# Shaping an antibody against a CoA-binding protein

Target, a CoA-binding protein from an Acidimicrobiia bacterium (possibly one domain): MRDLLKDKQTSVAVVGATDSPGKYGGIIYRFLKKKGYVVWAVNPNTETVDGDPAQPHLEDLPSQPDIIDFVVPADVGKVVAEEVIELGWDNVWLQPGAESPDLIDVLRETGISTIHDDCIMVQVNQIPG

Starting antibody Fv: VH: EVQLVESGGGLVQPGGSLRLSCAASGFTFDYYLMSWVRQAPGKGLEWVSVIFSSGRTYYADSVKGRFTISRHNSKNTLYLQMNSLRAEDTAVYYCARFGLSNSVWGQGTTVTVSS VL: DIVMTQSPSFLSASVGDRVTITCRASQGINERLAWYQQKPGKAPKLLIYAADNLKSGVPSRFSGSGSGTEFTLTISSLQPEDFATYYCQQLKDPRSLTFGQGTKLEIK

Co-folded model of the target and the binder:
Amino acid sequence: MRDLLKDKQTSVAVVGATDSPGKYGGIIYRFLKKKGYVVWAVNPNTETVDGDPAQPHLEDLPSQPDIIDFVVPADVGKVVAEEVIELGWDNVWLQPGAESPDLIDVLRETGISTIHDDCIMVQVNQIPG
Amino acid sequence: EVQLVESGGGLVQPGGSLRLSCAASGFTFDYYLMSWVRQAPGKGLEWVSVIFSSGRTYYADSVKGRFTISRHNSKNTLYLQMNSLRAEDTAVYYCARFGLSNSVWGQGTTVTVSS
Amino acid sequence: DIVMTQSPSFLSASVGDRVTITCRASQGINERLAWYQQKPGKAPKLLIYAADNLKSGVPSRFSGSGSGTEFTLTISSLQPEDFATYYCQQLKDPRSLTFGQGTKLEIK
């Protein structure tokens, strides 16, 4: 999954993206957009993020994202993870604060590649070039 | 240790009803999808139904409209309500939690539908 | 539903033979396939998970391979205790976790 970040054509769905000040969902969304990735906002509580449309659910996205980045508490993440499972999608990134042992286990046991305890922004900043 | 224990099987007449239960332990039950699988005498494994942690359900066509899967998360219990039973529903019924690196099966409970 | 088709339905072989059972999915399932062994009167036993990973405690003569739509279970040197029925199961579509029809392995 980390190797996908080497390709600027990689799509990232940011679950919990928001314009609310100081929220990591907004910080990560704008960071990935500025770095040139294809970025989609998923948040049922807002219509736009950084001037882009936000979708209420993963199924509303134009296509399967390469990475689904969870920037929500684990109890919200549990609900979204069930949608990932039902859609049969492949790659979940749980940001620090979004993970729990049970959430990680259920994602991996359904065959979903899962990164946790690692910030996507830190990994993007470590890519040479 | 993850453990699943089925109960409620028995002999029932065609057109009758029966409710199966599955007691789960050793894991946080409300995070996981739970399934029923059956096996008729001398036949293969047949997936019957699944319930998501949210309560969303899916069924095999052979039981749709007659069987209802449900769960009680705080009691760690999975159920299968079987109505309008037919002779072809005679089988061992297994409770299961399927996973990529492990699958857990109960011991099975036998349902016999006969006049 | 993803249809799982096993081949052969019955297989007769001698102790020491190499045995191969195949499973075909009606659409791509990546590596999300399990193999089970079932003996009469028992619940199925997981042998291979994620297409090619040997479950702990399963003898090393068992192996799995494949991805996408074509999968195989191999027993490198058949033993008398391997007399059983074998099933594949797809784990790609959790709304219908379907099984192959089974392969009954008989020892000559």

The target site spans two helical stretches, Lys78 to Leu87 and Asp102 to Thr110, and adjoining loop residues such as Asp90 and Gly111. Numbering is sequential along each chain, rather than by an antibody scheme. All structures and binding changes here are computed predictions, not observations.

## Trial 1

Q: VH Asp30 forms a salt bridge with target Lys78, while VL Pro94 and Arg95 lie against target Ile85 and Glu86. How would a version with VH D30F + VL P94K + VL R95Y compare in affinity?

A: Predicted affinity is far lower, with no reliable pose. Removing two charges that complement the target may contribute.

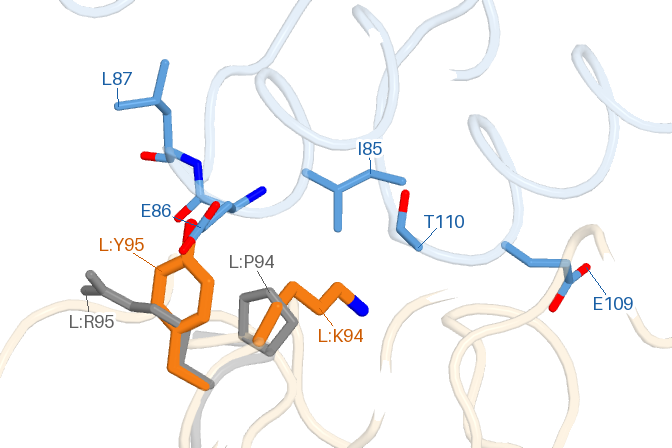
VL P94K + R95Y overlaid on the earlier pose near target Ile85 and Glu86, with old side chains gray, new ones orange and target residues blue. Throughout, dashed lines are the polar contacts of just the one model drawn; the text goes by what most predictions agree on, which may be fewer bonds.

## Trial 2

Q: VH Phe52 rests on target Ile85 and Glu86, and VL Pro94 on Ile85. Would you expect VH F52R + VL P94Q to destabilise the complex?

A: Yes, severely, the model predicts, and placement becomes uncertain. Both replacements are polar, probably a poor match for hydrophobic Ile85.

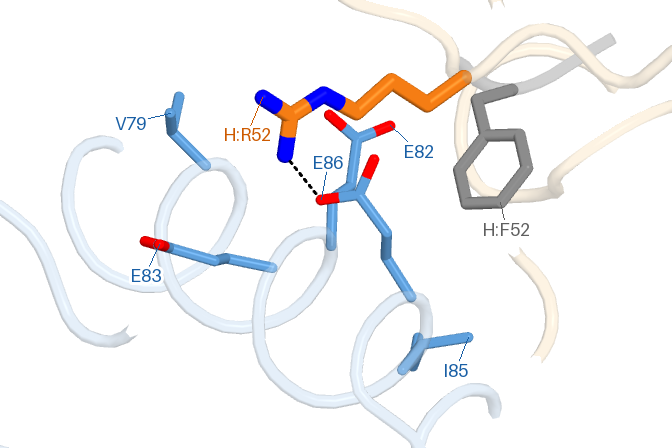
VH F52R near target Glu82, Ile85 and Glu86.

## Trial 3

Q: VH Tyr31 contacts target Lys78, Asp102 and Leu103, VH Ser53 hydrogen-bonds to Glu82, and VH Gly99 grazes Glu109. What affinity change is expected for VH Y31G + S53F + G99N?

A: A large predicted decrease, without a dependable pose. Losing a ring that spans both helices could be costly, as could crowding Glu82.

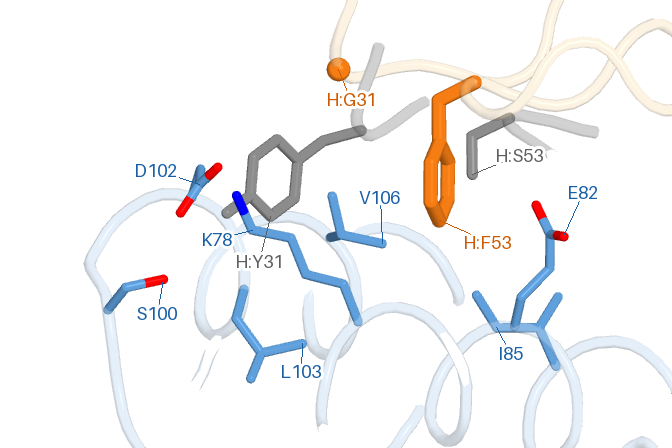
VH S53F + Y31G near target Lys78, Glu82, Asp102 and Leu103.

## Trial 4

Q: Imagine changing only VH Ser53 and Gly99, the neighbours of target Glu82 and Glu109. How would VH S53D + G99F compare?

A: Modelled affinity is much lower, and the pose unresolved. Aspartate may repel Glu82, and phenylalanine may not fit where glycine did.

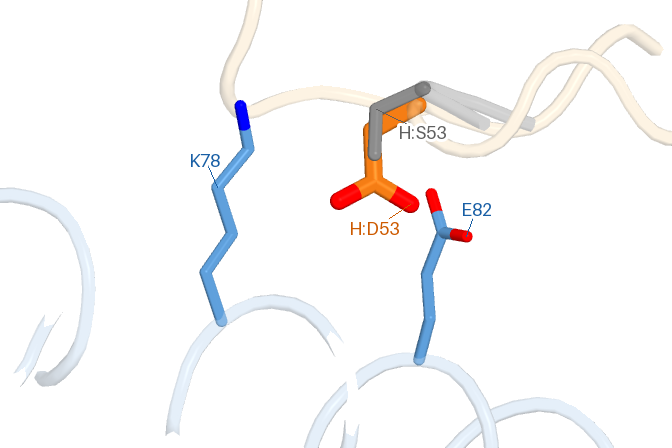
VH S53D overlaid on the earlier pose beside target Lys78 and Glu82.

## Trial 5

Q: VH Thr28 hydrogen-bonds to target Asp102, and VH Tyr32 to Asp105 while touching Val106. VL Arg32 pairs with target Asp90 and bonds to the Thr110 and Gly111 backbone. Would VH T28N + VH Y32W + VL R32E destabilise the complex?

A: Yes, greatly, by prediction; no convincing arrangement emerges. Reversing the charge facing Asp90 is a plausible cause, though it is not tested alone.

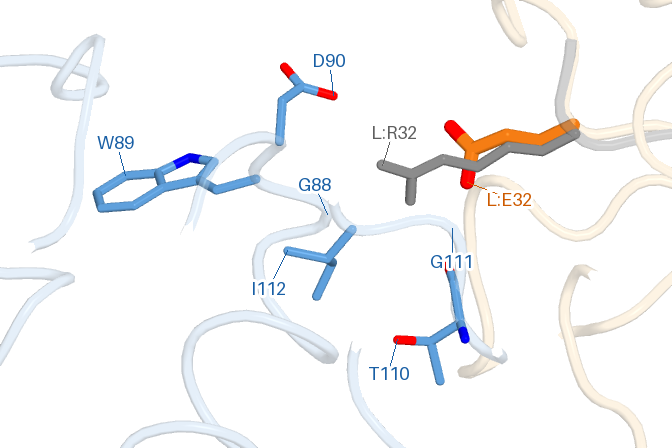
VL R32E overlaid on the earlier pose near target Asp90, Thr110 and Gly111.

## Trial 6

Q: VH Phe52 covers target Ile85 and Glu86, while VH Gly99 and VL Leu91 brush Glu109 and Thr110. What is expected of VH F52L + VH G99P + VL L91F?

A: A steep fall in predicted affinity, with no trustworthy pose. Leucine offers less surface than phenylalanine, and proline may distort CDR-H3.

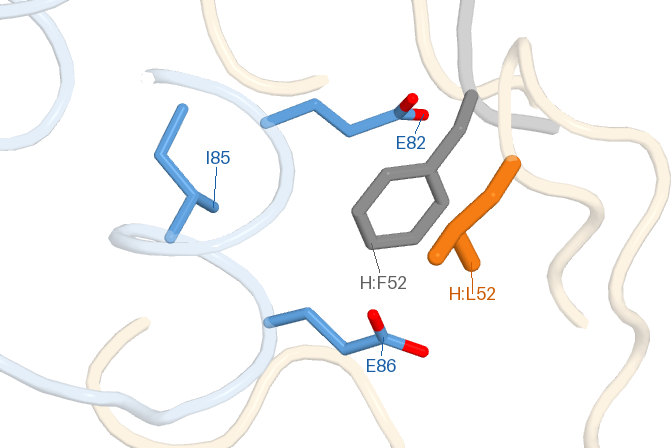
VH F52L beside target Glu82, Ile85 and Glu86.

## Trial 7

Q: VH Asp30 and Arg56 form salt bridges with target Lys78 and Glu86, and VH Ser101 hydrogen-bonds to Glu109. How would a binder with VH D30G + R56S + S101L compare?

A: It is predicted to bind far more weakly, in no settled position. Giving up two salt bridges together may explain this.

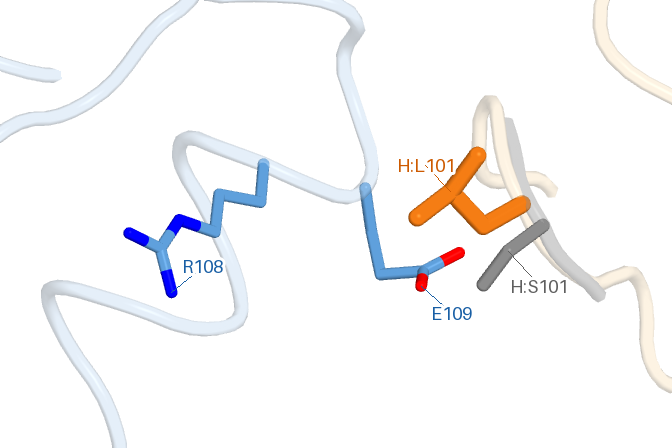
VH S101L overlaid on the earlier pose beside target Arg108 and Glu109.

## Trial 8

Q: VH Leu33 and Phe52 contact target Ile85, and VH Tyr58 hydrogen-bonds to Glu86. Would you expect VH L33T + F52Y + Y58F to destabilise the complex?

A: Yes, the computed loss is large and the pose uncertain. These modest replacements plausibly add polarity around Ile85 while removing a hydroxyl that suits Glu86.

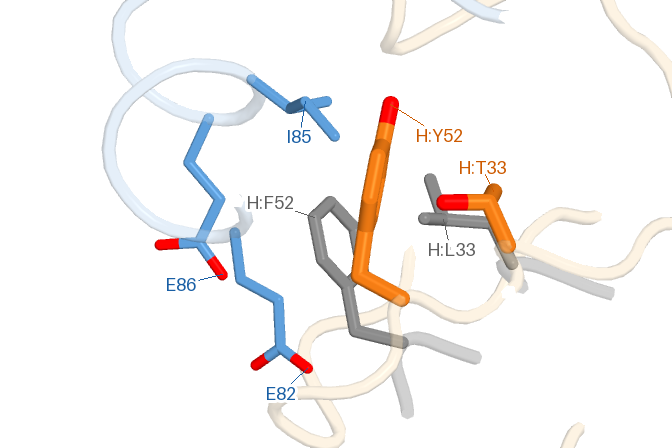
VH F52Y + L33T near target Glu82, Ile85 and Glu86.

## Trial 9

Q: VH Ser53 bonds to target Glu82 through backbone and side chain; VL Asp93 has no steady contact. What affinity change is expected for VH S53G + VL D93L?

A: A predicted increase, so this becomes the working design. VH Gly53 keeps the backbone bond, and VL Leu93 skims target residues 86 to 88. VL Asn30 gains a hydrogen bond to target Asp90, and VL Arg32 one to the Trp89 backbone, while VH Asp30 loses its backbone bond to Lys78. Removing an acid near an acidic surface may help, but neither replacement is isolated.

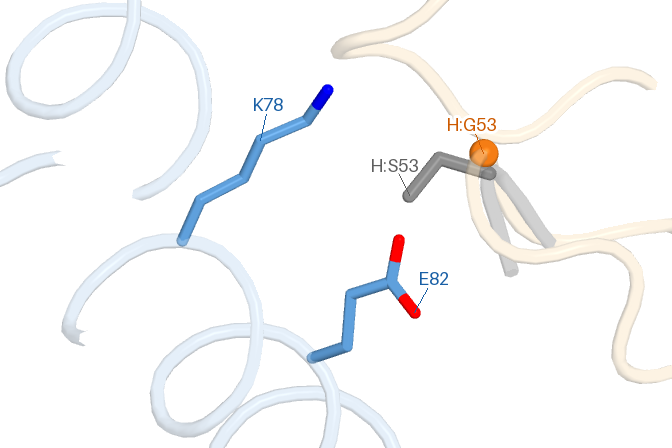
VH S53G beside target Lys78 and Glu82.

## Trial 10

Q: VH Ser101 bonds to target Glu109 through backbone and hydroxyl. Imagine the working design with only VH S101T. How would its affinity compare?

A: It is predicted to be comparable, and the replacement is not kept. Threonine preserves both bonds, and its extra contact with Glu109 apparently adds little.

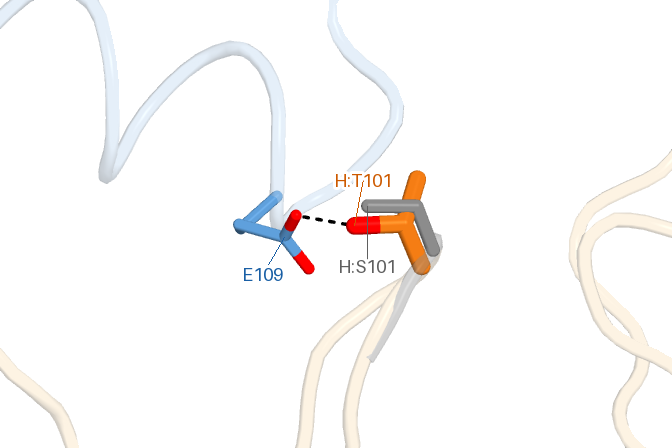
VH S101T beside target Glu109.

## Trial 11

Q: VH Ser101 still bonds to target Glu109, while VH Thr57 and Ser103 make no lasting contact. Would VH T57A + S101R + S103P destabilise the complex?

A: No, the model predicts stabilisation, and all three are carried forward. VH Arg101 retains a backbone bond to Glu109, while Ala57 and Pro103 stay off the target. VH Phe98 now touches target Thr110, and VH Asn102 gains a side-chain bond to Glu109. Positive charge may suit this acidic site, or proline may steady the loop; their shares are unknown.

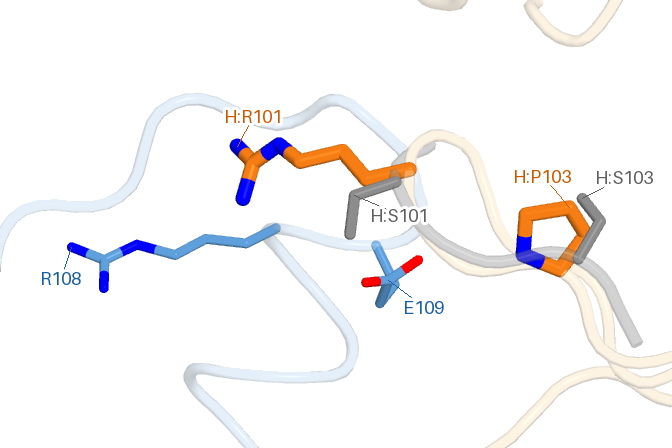
VH S101R + S103P near target Arg108 and Glu109.

## Trial 12

Q: VH Gly99 makes only glancing contact with target Glu109. What is the expected affinity change for VH G99S?

A: A computed increase, and serine joins the working design. It hydrogen-bonds to Glu109's backbone and side chain. VH Arg97 gains a salt bridge to Glu109, and VH Tyr31 reaches target Val106. VH Tyr32 trades its Asp105 bond for contact with Glu109, VH Phe52 leaves Ile85, and VH Leu100 loses one Glu109 bond. A small hydrogen-bond donor seems to fit here, whereas asparagine, phenylalanine and proline appear only in combinations predicted to bind poorly.

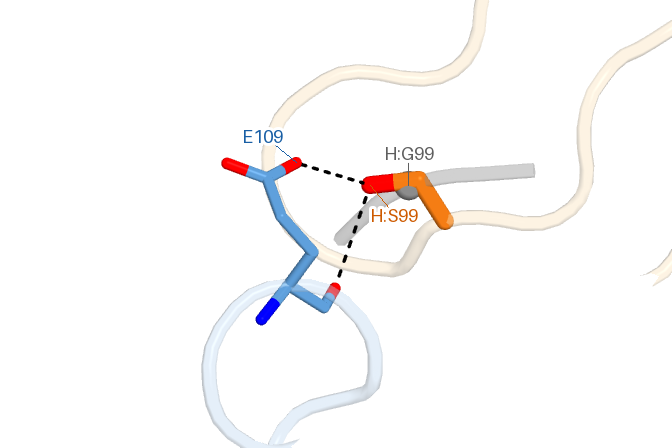
VH G99S beside target Glu109.

## Trial 13

Q: VH Phe98 rests on target Thr110, VH Arg101 now bonds to the Arg108 and Glu109 backbone, and VL Leu93 skims target residues 86 to 88. How would VH F98L + VH R101S + VL L93N compare?

A: Predicted affinity is lower, so the working design stands. VH Leu98 and VL Asn93 make no steady contact. VH Ser101 bonds to Glu109, but VH Arg97 loses its salt bridge. The lost contacts probably outweigh those regained by VH Tyr32 and Phe52 with target Asp105 and Ile85.

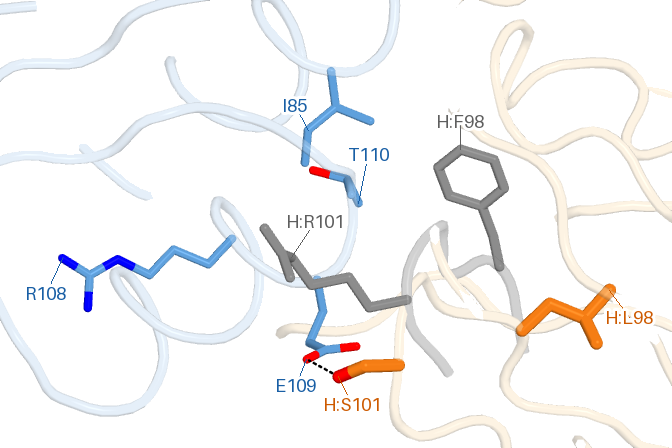
VH R101S + F98L near target Arg108, Glu109 and Thr110.

## Trial 14

Q: VH Phe98 touches target Thr110, and VH Arg101 holds the Arg108 and Glu109 backbone. Would you expect VH F98W + R101I to destabilise the complex?

A: No, predicted stability is about the same, and neither is kept. VH Trp98 reaches both Ile85 and Thr110, while VH Ile101 lies against Glu109 and Gly111. Added packing may offset lost hydrogen bonds, including those from VH residues 99 and 101.

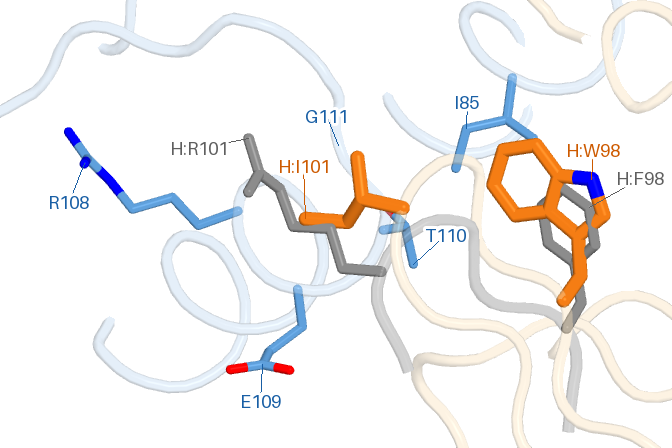
VH R101I + F98W near target Ile85, Glu109, Thr110 and Gly111.

## What the predictions favor

The best design, from trial 12, carries VH S53G + T57A + G99S + S101R + S103P and VL D93L. It has a confidently modelled interface and is predicted to bind far better than the start.

Final sequence: VH: EVQLVESGGGLVQPGGSLRLSCAASGFTFDYYLMSWVRQAPGKGLEWVSVIFGSGRAYYADSVKGRFTISRHNSKNTLYLQMNSLRAEDTAVYYCARFSLRNPVWGQGTTVTVSS VL: DIVMTQSPSFLSASVGDRVTITCRASQGINERLAWYQQKPGKAPKLLIYAADNLKSGVPSRFSGSGSGTEFTLTISSLQPEDFATYYCQQLKLPRSLTFGQGTKLEIK

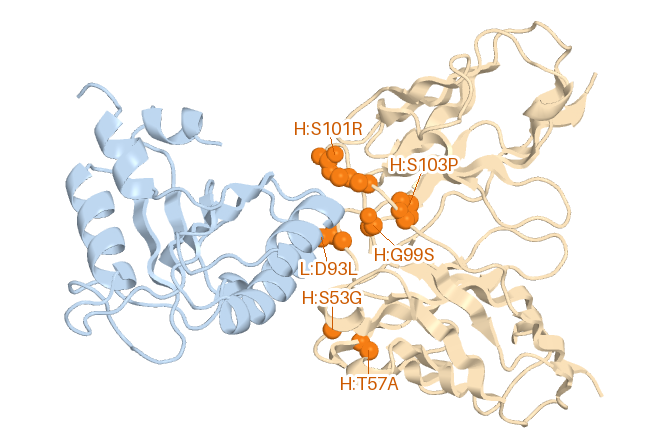
The final complex, with the target pale blue, the binder pale orange and changed side chains as orange spheres.

The predictions favor complementary charges: VH Asp30 for target Lys78, VH Arg56 and VL Arg95 for Glu86, VL Arg32 for Asp90, and VH Arg97 for Glu109. Small hydrogen-bonding residues suit target Glu82 (VH Gly53 and Ser54) and Glu109, where VH Ser99 is the only improvement isolated. VH Thr28 and Tyr58 offer hydroxyls to target Asp102 and Glu86.

Hydrophobic or aromatic side chains supply the packing: VH Tyr31 and Tyr32 around target Val106, VH Leu33 and VL Pro94 on Ile85, VH Phe52 on Glu86, and an aromatic at VH 98 on Thr110. VH 101 appears more tolerant.

The predictions discourage removing salt bridges, adding acids opposite acids, putting polar groups against target Ile85, and adding bulk at VH 53 or 99, although each caution rests on combined replacements.